# Tuning a minibinder against a four-helix bundle protein

The target is a four-helix bundle protein from Planctomycetota, and the sequence used here may be just one domain of it. Its binding site spans two helices and the loop between them, mixing hydrophobic patches with charged side chains.

Target sequence: MSSADDEQLKRRYREFLDLLPLTIEIAGLAKNTSARSFGSEQMEARAQVLATAFKLARQVVRDAIKSP

The starting design, a 93-residue minibinder: NDLEIPESVLEQLNLPGILALLIVLLRIYSSLVEKGSKELARIVGENASRLIEYMKRELKEMGDTEEAREGRKQLEKAMEVHERIKRIAEEND

Every structure and binding effect here is a computational prediction, not a measurement. Each round changes the binder and is compared with the current lead, initially the starting design.

## Round 1: What does Asn47Asp do?

Binder Asn47, in helix 3, hydrogen-bonds to target Tyr13.

Result: Predicted binding is essentially unchanged, and the lead stays. Aspartate keeps the bond, probably because it too can accept one from the tyrosine hydroxyl.

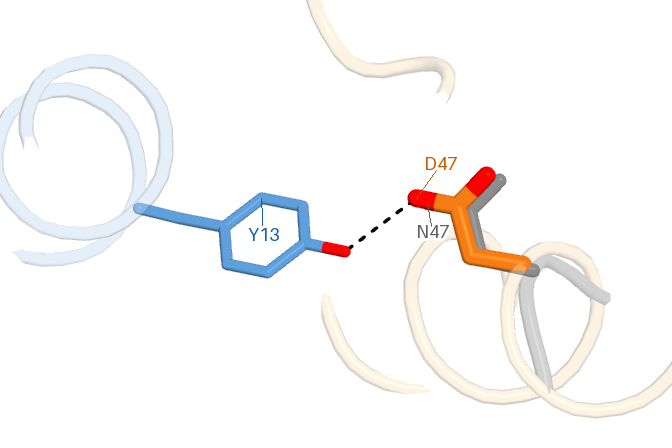
Asn47Asp beside target Tyr13, with the old side chain gray, the new one orange and target residues blue. Only one of the repeated predictions is pictured each time, with dashes for its possible hydrogen bonds; the discussion ignores those that don't recur across predictions.

## Round 2: How does Ile28Leu fare?

Binder Ile28, in helix 2, rests against target Phe16.

Result: Computed binding holds level, so the change is dropped. Leucine touches target Tyr13 instead, apparently an even trade of aromatic neighbors.

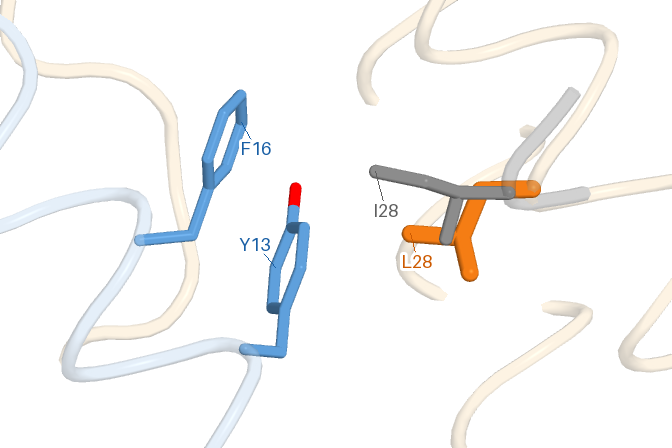
Ile28Leu with target Tyr13 and Phe16.

## Round 3: What follows from Val9Pro, Ala20Pro, Ile28Asn and Glu39Ile?

Binder Val9 (helix 1) touches target Leu20, while Ala20 and Ile28 (helix 2) meet target Arg46 and Phe16. Binder Glu39 (helix 3) forms a salt bridge with target Lys10.

Result: Computed binding goes down, and none is kept. Both prolines add contacts, but Asn28 has no stable partner and the salt bridge disappears. Proline may also strain the helices, though no single change can be blamed.

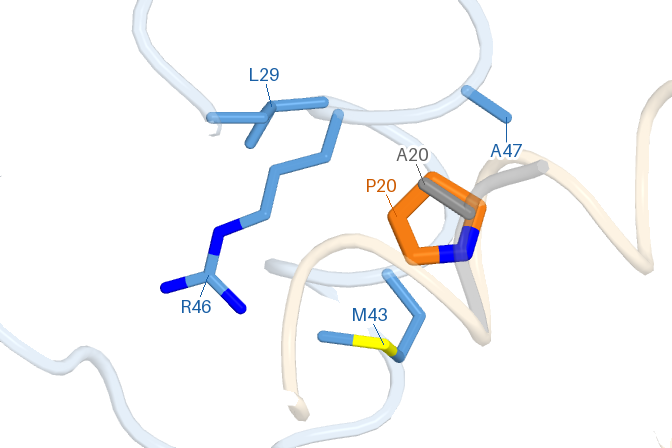
Ala20Pro with target Leu29, Met43, Arg46 and Ala47.

## Round 4: What about Asn47Thr?

The lead still has Asn47 hydrogen-bonded to target Tyr13.

Result: Predicted binding stays about the same, as does the lead. Threonine only grazes the tyrosine, suggesting that the bond is dispensable.

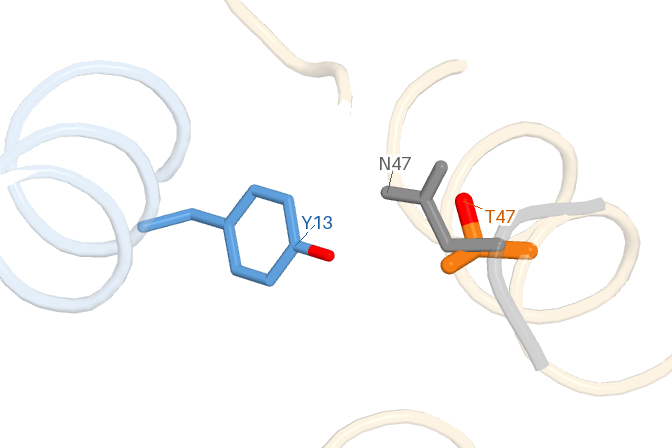
Asn47Thr beside target Tyr13.

## Round 5: What follows from Leu10Phe, Gln12Ile, Pro16Ala and Glu67Leu?

In binder helix 1, Leu10 brushes target Lys31, while Gln12 touches target Ile24 and hydrogen-bonds to Glu25 and the backbones of Pro21 and Lys31. Binder Pro16 (helix 2) meets target Arg36, Phe38 and Arg46. Binder Glu67 (helix 4) skims target Arg36 and Phe38.

Result: Computed binding goes up, making this the current lead. Phe10 gains a backbone hydrogen bond to target Lys31. Ile12 keeps its own, and lies against target Pro21 and Ile24. Ala16 loses target Arg36, while Leu67 settles on target Ser37 and Phe38, where binder Glu70 adds hydrogen bonds. Better hydrophobic coverage is a plausible reason, but the credit belongs to the group.

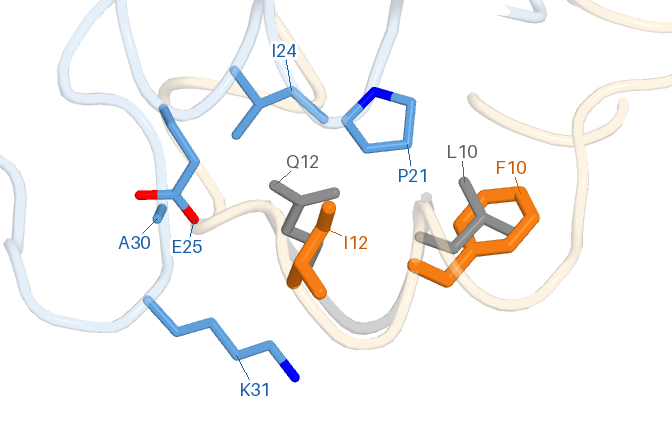
Gln12Ile and Leu10Phe with target Pro21, Ile24, Glu25 and Lys31.

## Round 6: What does Lys35Trp do?

Binder Lys35, in helix 2, touches target Met1.

Result: The change is computed to be neutral and is dropped. Tryptophan meets the same methionine, and a chain end probably offers its ring little shelter.

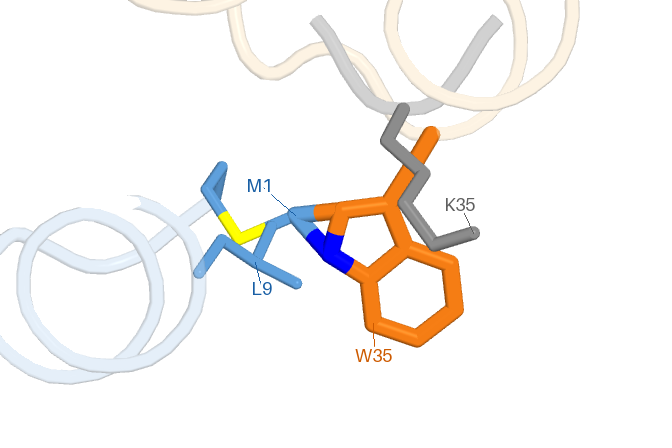
Lys35Trp with target Met1 and Leu9.

## Round 7: How does Gly17Tyr fare?

Binder Gly17, in helix 2, has only glancing contact with target Leu29.

Result: Predicted binding is sharply reduced, so glycine stays. Tyrosine presses on target Leu29 and Arg46, while binder Asn14 loses its hydrogen bonds to Leu29 and binder Ile12 leaves target Pro21. The ring likely wedges a close-fitting region apart.

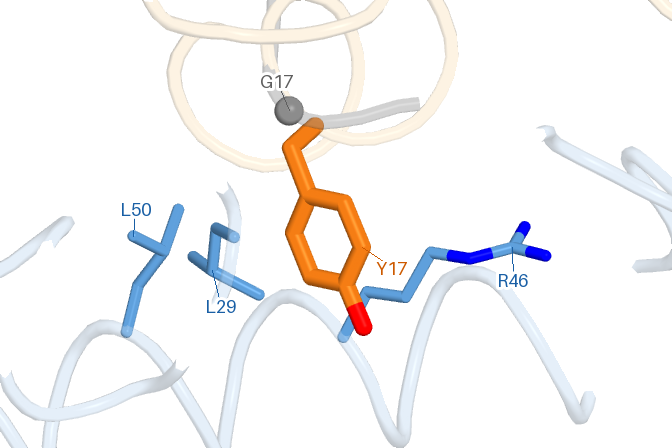
Gly17Tyr with target Leu29, Arg46 and Leu50.

## Round 8: What about Asn14Ser?

Binder Asn14, in the loop before helix 2, hydrogen-bonds to target Leu29, Ala30 and Thr33.

Result: Predicted binding is improved, and Ser14 joins the lead. Serine retains only the bonds to the Leu29 backbone. The contacts do not explain the gain, although a smaller side chain may fit more comfortably.

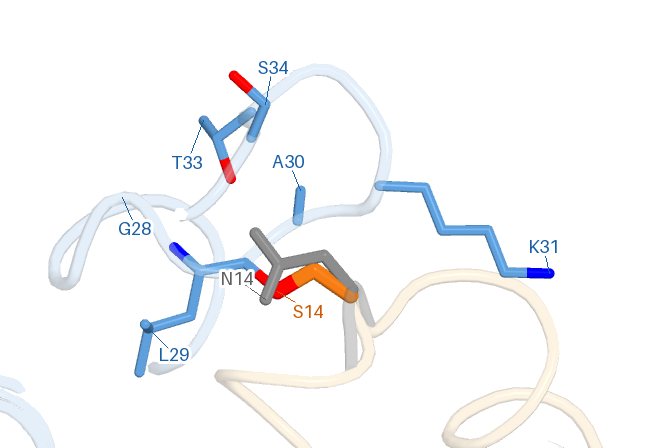
Asn14Ser with target Leu29, Ala30, Lys31 and Thr33.

## Round 9: What follows from Ile12Gln, Leu21Val, Leu59Phe and Gly71Asn?

Binder Ile12 covers target Pro21 and Ile24, and binder Leu21 (helix 2) nestles among target Phe16, Leu20 and Leu50. Binder Leu59 (helix 3) and Gly71 (helix 4) graze target Phe38.

Result: Computed binding goes down steeply, and the set is discarded. Gln12 regains its polar bonds, but Val21 reaches only target Leu50, and Phe59 finds no lasting partner. Asn71 touches target Phe38, while binder Glu70 loses its bonds to that loop. Lost hydrophobic packing and a disturbed loop contact could both contribute.

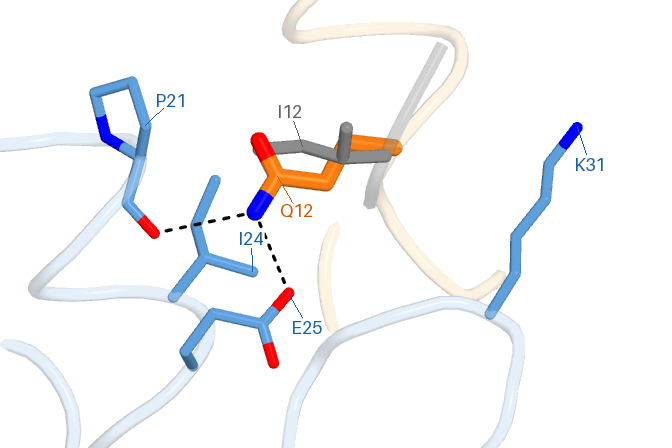
Ile12Gln with target Pro21, Ile24, Glu25 and Lys31.

## Round 10: What does Glu39Lys do?

Binder Glu39 pairs with target Lys10 but also sits near the negatively charged target Asp6.

Result: Computed binding hardly moves, and glutamate stays. Lysine makes no sustained contact, so perhaps the lost attraction and repulsion roughly cancel.

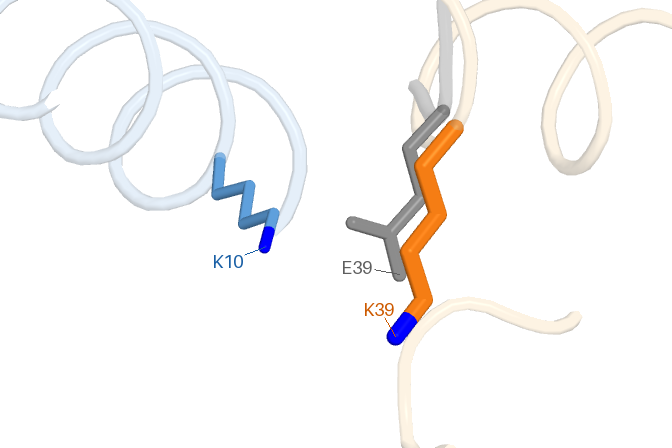
Glu39Lys near target Lys10.

## Round 11: How does Ile28Met fare?

In the current lead, Ile28 only brushes target Phe16.

Result: Predicted binding is about the same, and isoleucine remains. Methionine reaches both target Tyr13 and Phe16, but this position seems indifferent among similar-sized hydrophobic residues.

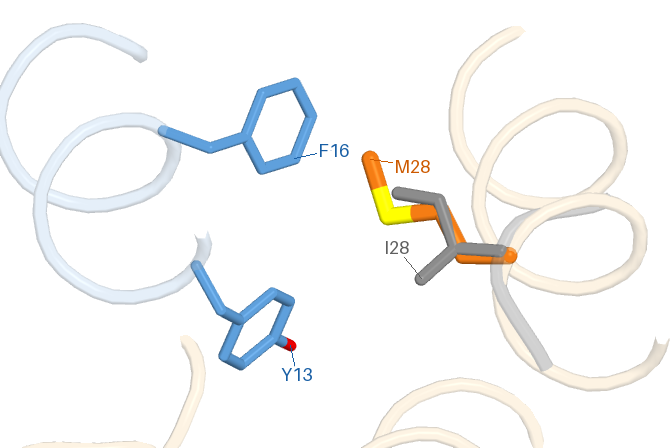
Ile28Met with target Tyr13 and Phe16.

## Round 12: What follows from Glu11Ala, Leu13Met, Ala16Pro and Lys77Arg?

Binder Glu11 (helix 1) makes a backbone hydrogen bond to target Lys31, and loop residue Leu13 touches target Ile24 and Leu29. Binder Ala16 meets target Phe38 and Arg46, and binder Lys77 (helix 4) hydrogen-bonds to target Ser40.

Result: The combination is computed to be unfavorable and is dropped. Those contacts survive, with Met13 adding target Leu50 and Pro16 adding target Ala35. However, binder Glu70 and Gln74 lose bonds to target Ser37 and Phe38, respectively. Helix 4 may sit less well, though the responsible change is unclear.

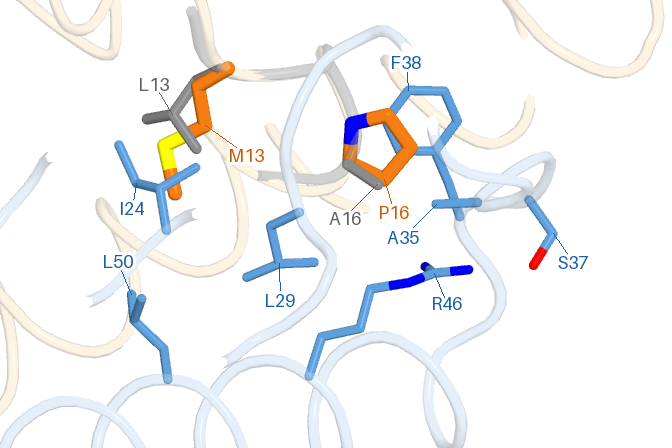
Leu13Met and Ala16Pro with target Ile24, Leu29, Ala35, Phe38, Arg46 and Leu50.

## Round 13: What about Leu67Ile?

Binder Leu67 lies against target Ser37 and Phe38.

Result: Predicted binding is reduced, so leucine stays. Isoleucine keeps only Phe38, suggesting that branching nearer the backbone fits this loop less well.

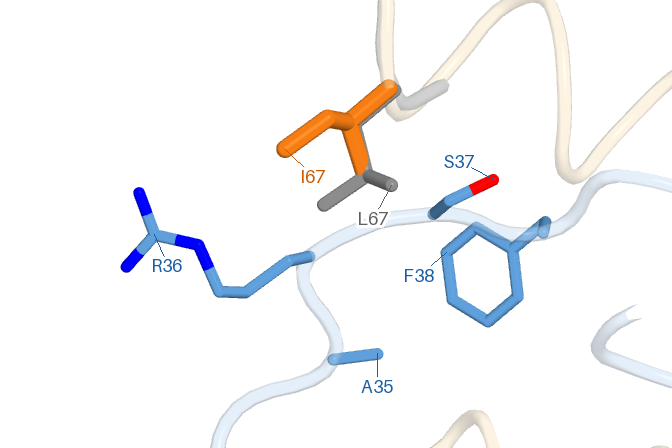
Leu67Ile with target Ser37 and Phe38.

## Round 14: What does Leu13Phe do?

Binder Leu13 sits on target Ile24 and Leu29.

Result: The change is computed to be favorable and enters the lead. Phenylalanine keeps target Ile24 and exchanges Leu29 for Leu20. Its broad ring probably covers this hydrophobic helix face better.

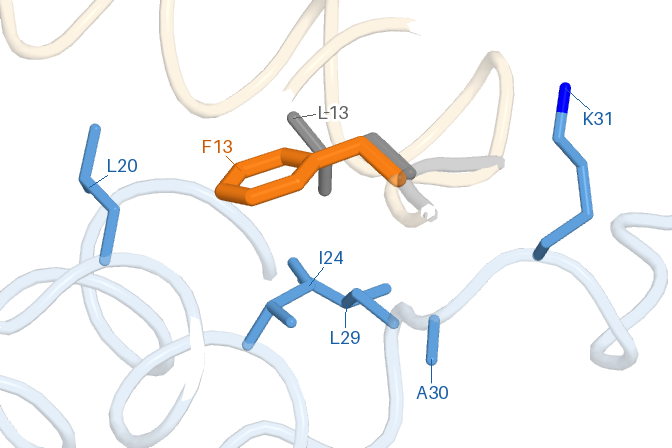
Leu13Phe with target Leu20, Ile24 and Leu29.

## Round 15: How does Gly36Arg fare?

Binder Gly36, in the loop after helix 2, scarcely reaches target Met1.

Result: Predicted binding is effectively unchanged, and glycine remains. Arginine is just as detached, probably because this position lies at the interface's edge.

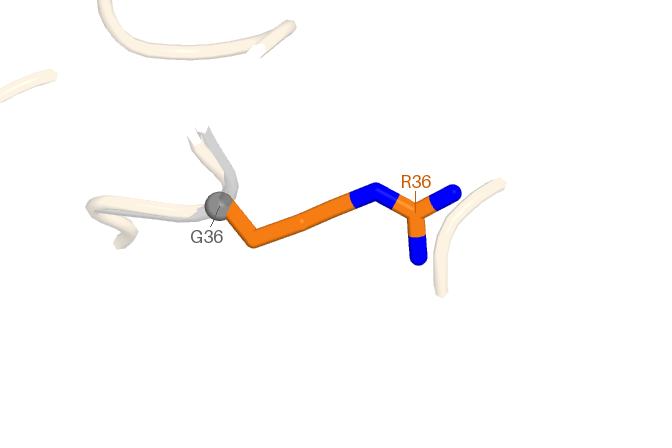
Gly36Arg, with no target residue close enough to be drawn.

## Round 16: What about Asp2Asn?

Binder Asp2, in the opening loop, forms a salt bridge with target Arg14.

Result: Computed binding holds steady, leaving the lead in place. A backbone hydrogen bond to Arg14 replaces the bridge, so the charge appears optional.

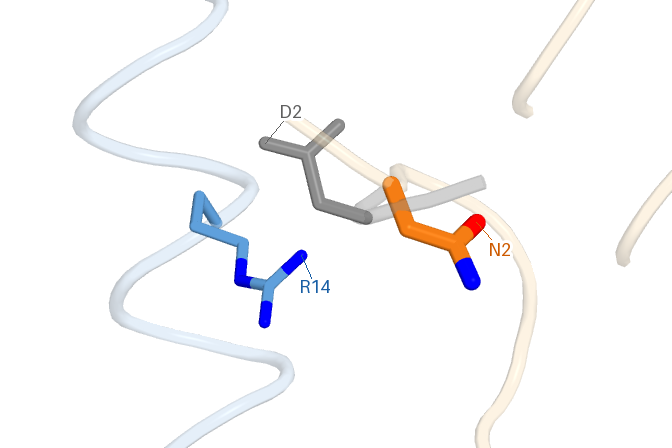
Asp2Asn beside target Arg14.

## Round 17: What does Ala16Lys do?

Binder Ala16 now rests against target Arg46.

Result: Predicted binding is greatly reduced, and alanine stays. Lysine contacts target Arg36, Ser37, Phe38 and Arg46, while binder Leu67 loses target Ser37. A long, positive side chain near these arginines likely brings both crowding and repulsion.

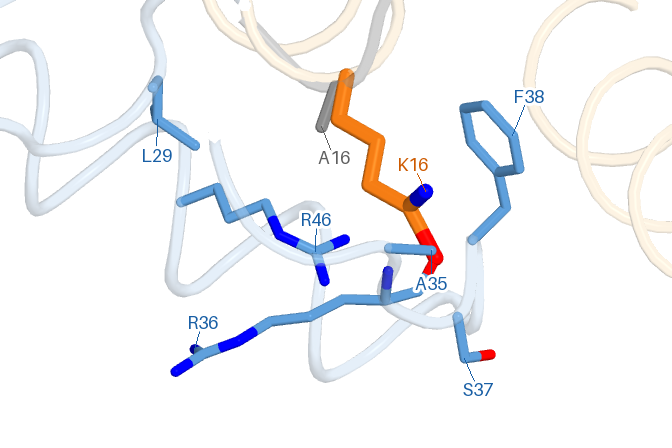
Ala16Lys with target Arg36, Ser37, Phe38 and Arg46.

## The final design

The best design comes from round 14 and carries Leu10Phe, Gln12Ile, Leu13Phe, Asn14Ser, Pro16Ala and Glu67Leu. Its predicted binding is far better than the starting design's, and its interface is modelled with confidence.

Final sequence: NDLEIPESVFEIFSLAGILALLIVLLRIYSSLVEKGSKELARIVGENASRLIEYMKRELKEMGDTELAREGRKQLEKAMEVHERIKRIAEEND

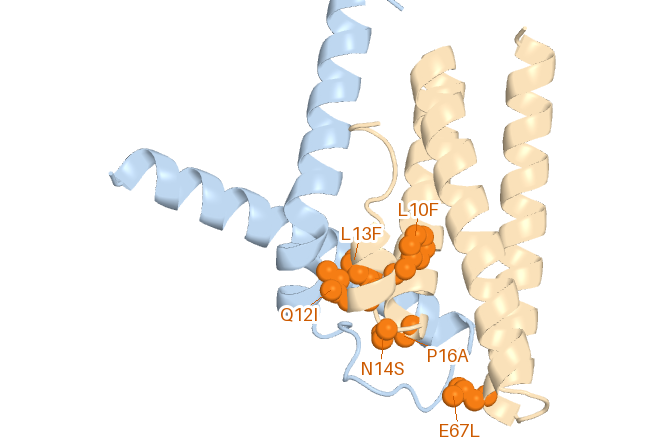
The final complex, with the target pale blue, the binder pale orange and side chains that differ from the start as orange spheres.

## What this target wants from a binder

The predictions favor hydrophobic coverage of the target's Phe16, Leu20, Pro21 and Ile24. Binder Phe13 has direct support, while Ile12 and Leu21 were tested only within groups. Binder Leu19, Ile23, Val24 and Leu40 extend the packing, and Arg27 pairs with target Glu44, though none was varied.

Along the target's loop, the predictions favor small binder residues: Ser14 bonding to the Leu29 backbone, Ala16 beside Arg46, and Gly17. Farther along, target Ser37 and Phe38 suit leucine over isoleucine at binder position 67, with polar Glu70 and Gln74 supplying hydrogen bonds.

Binder positions 2, 28, 35, 36, 39 and 47 tolerate the single changes tried, without predicted gain. The clearest things to avoid are a bulky ring at 17 and a long, positive side chain at 16, both of which add contacts yet sharply weaken predicted binding.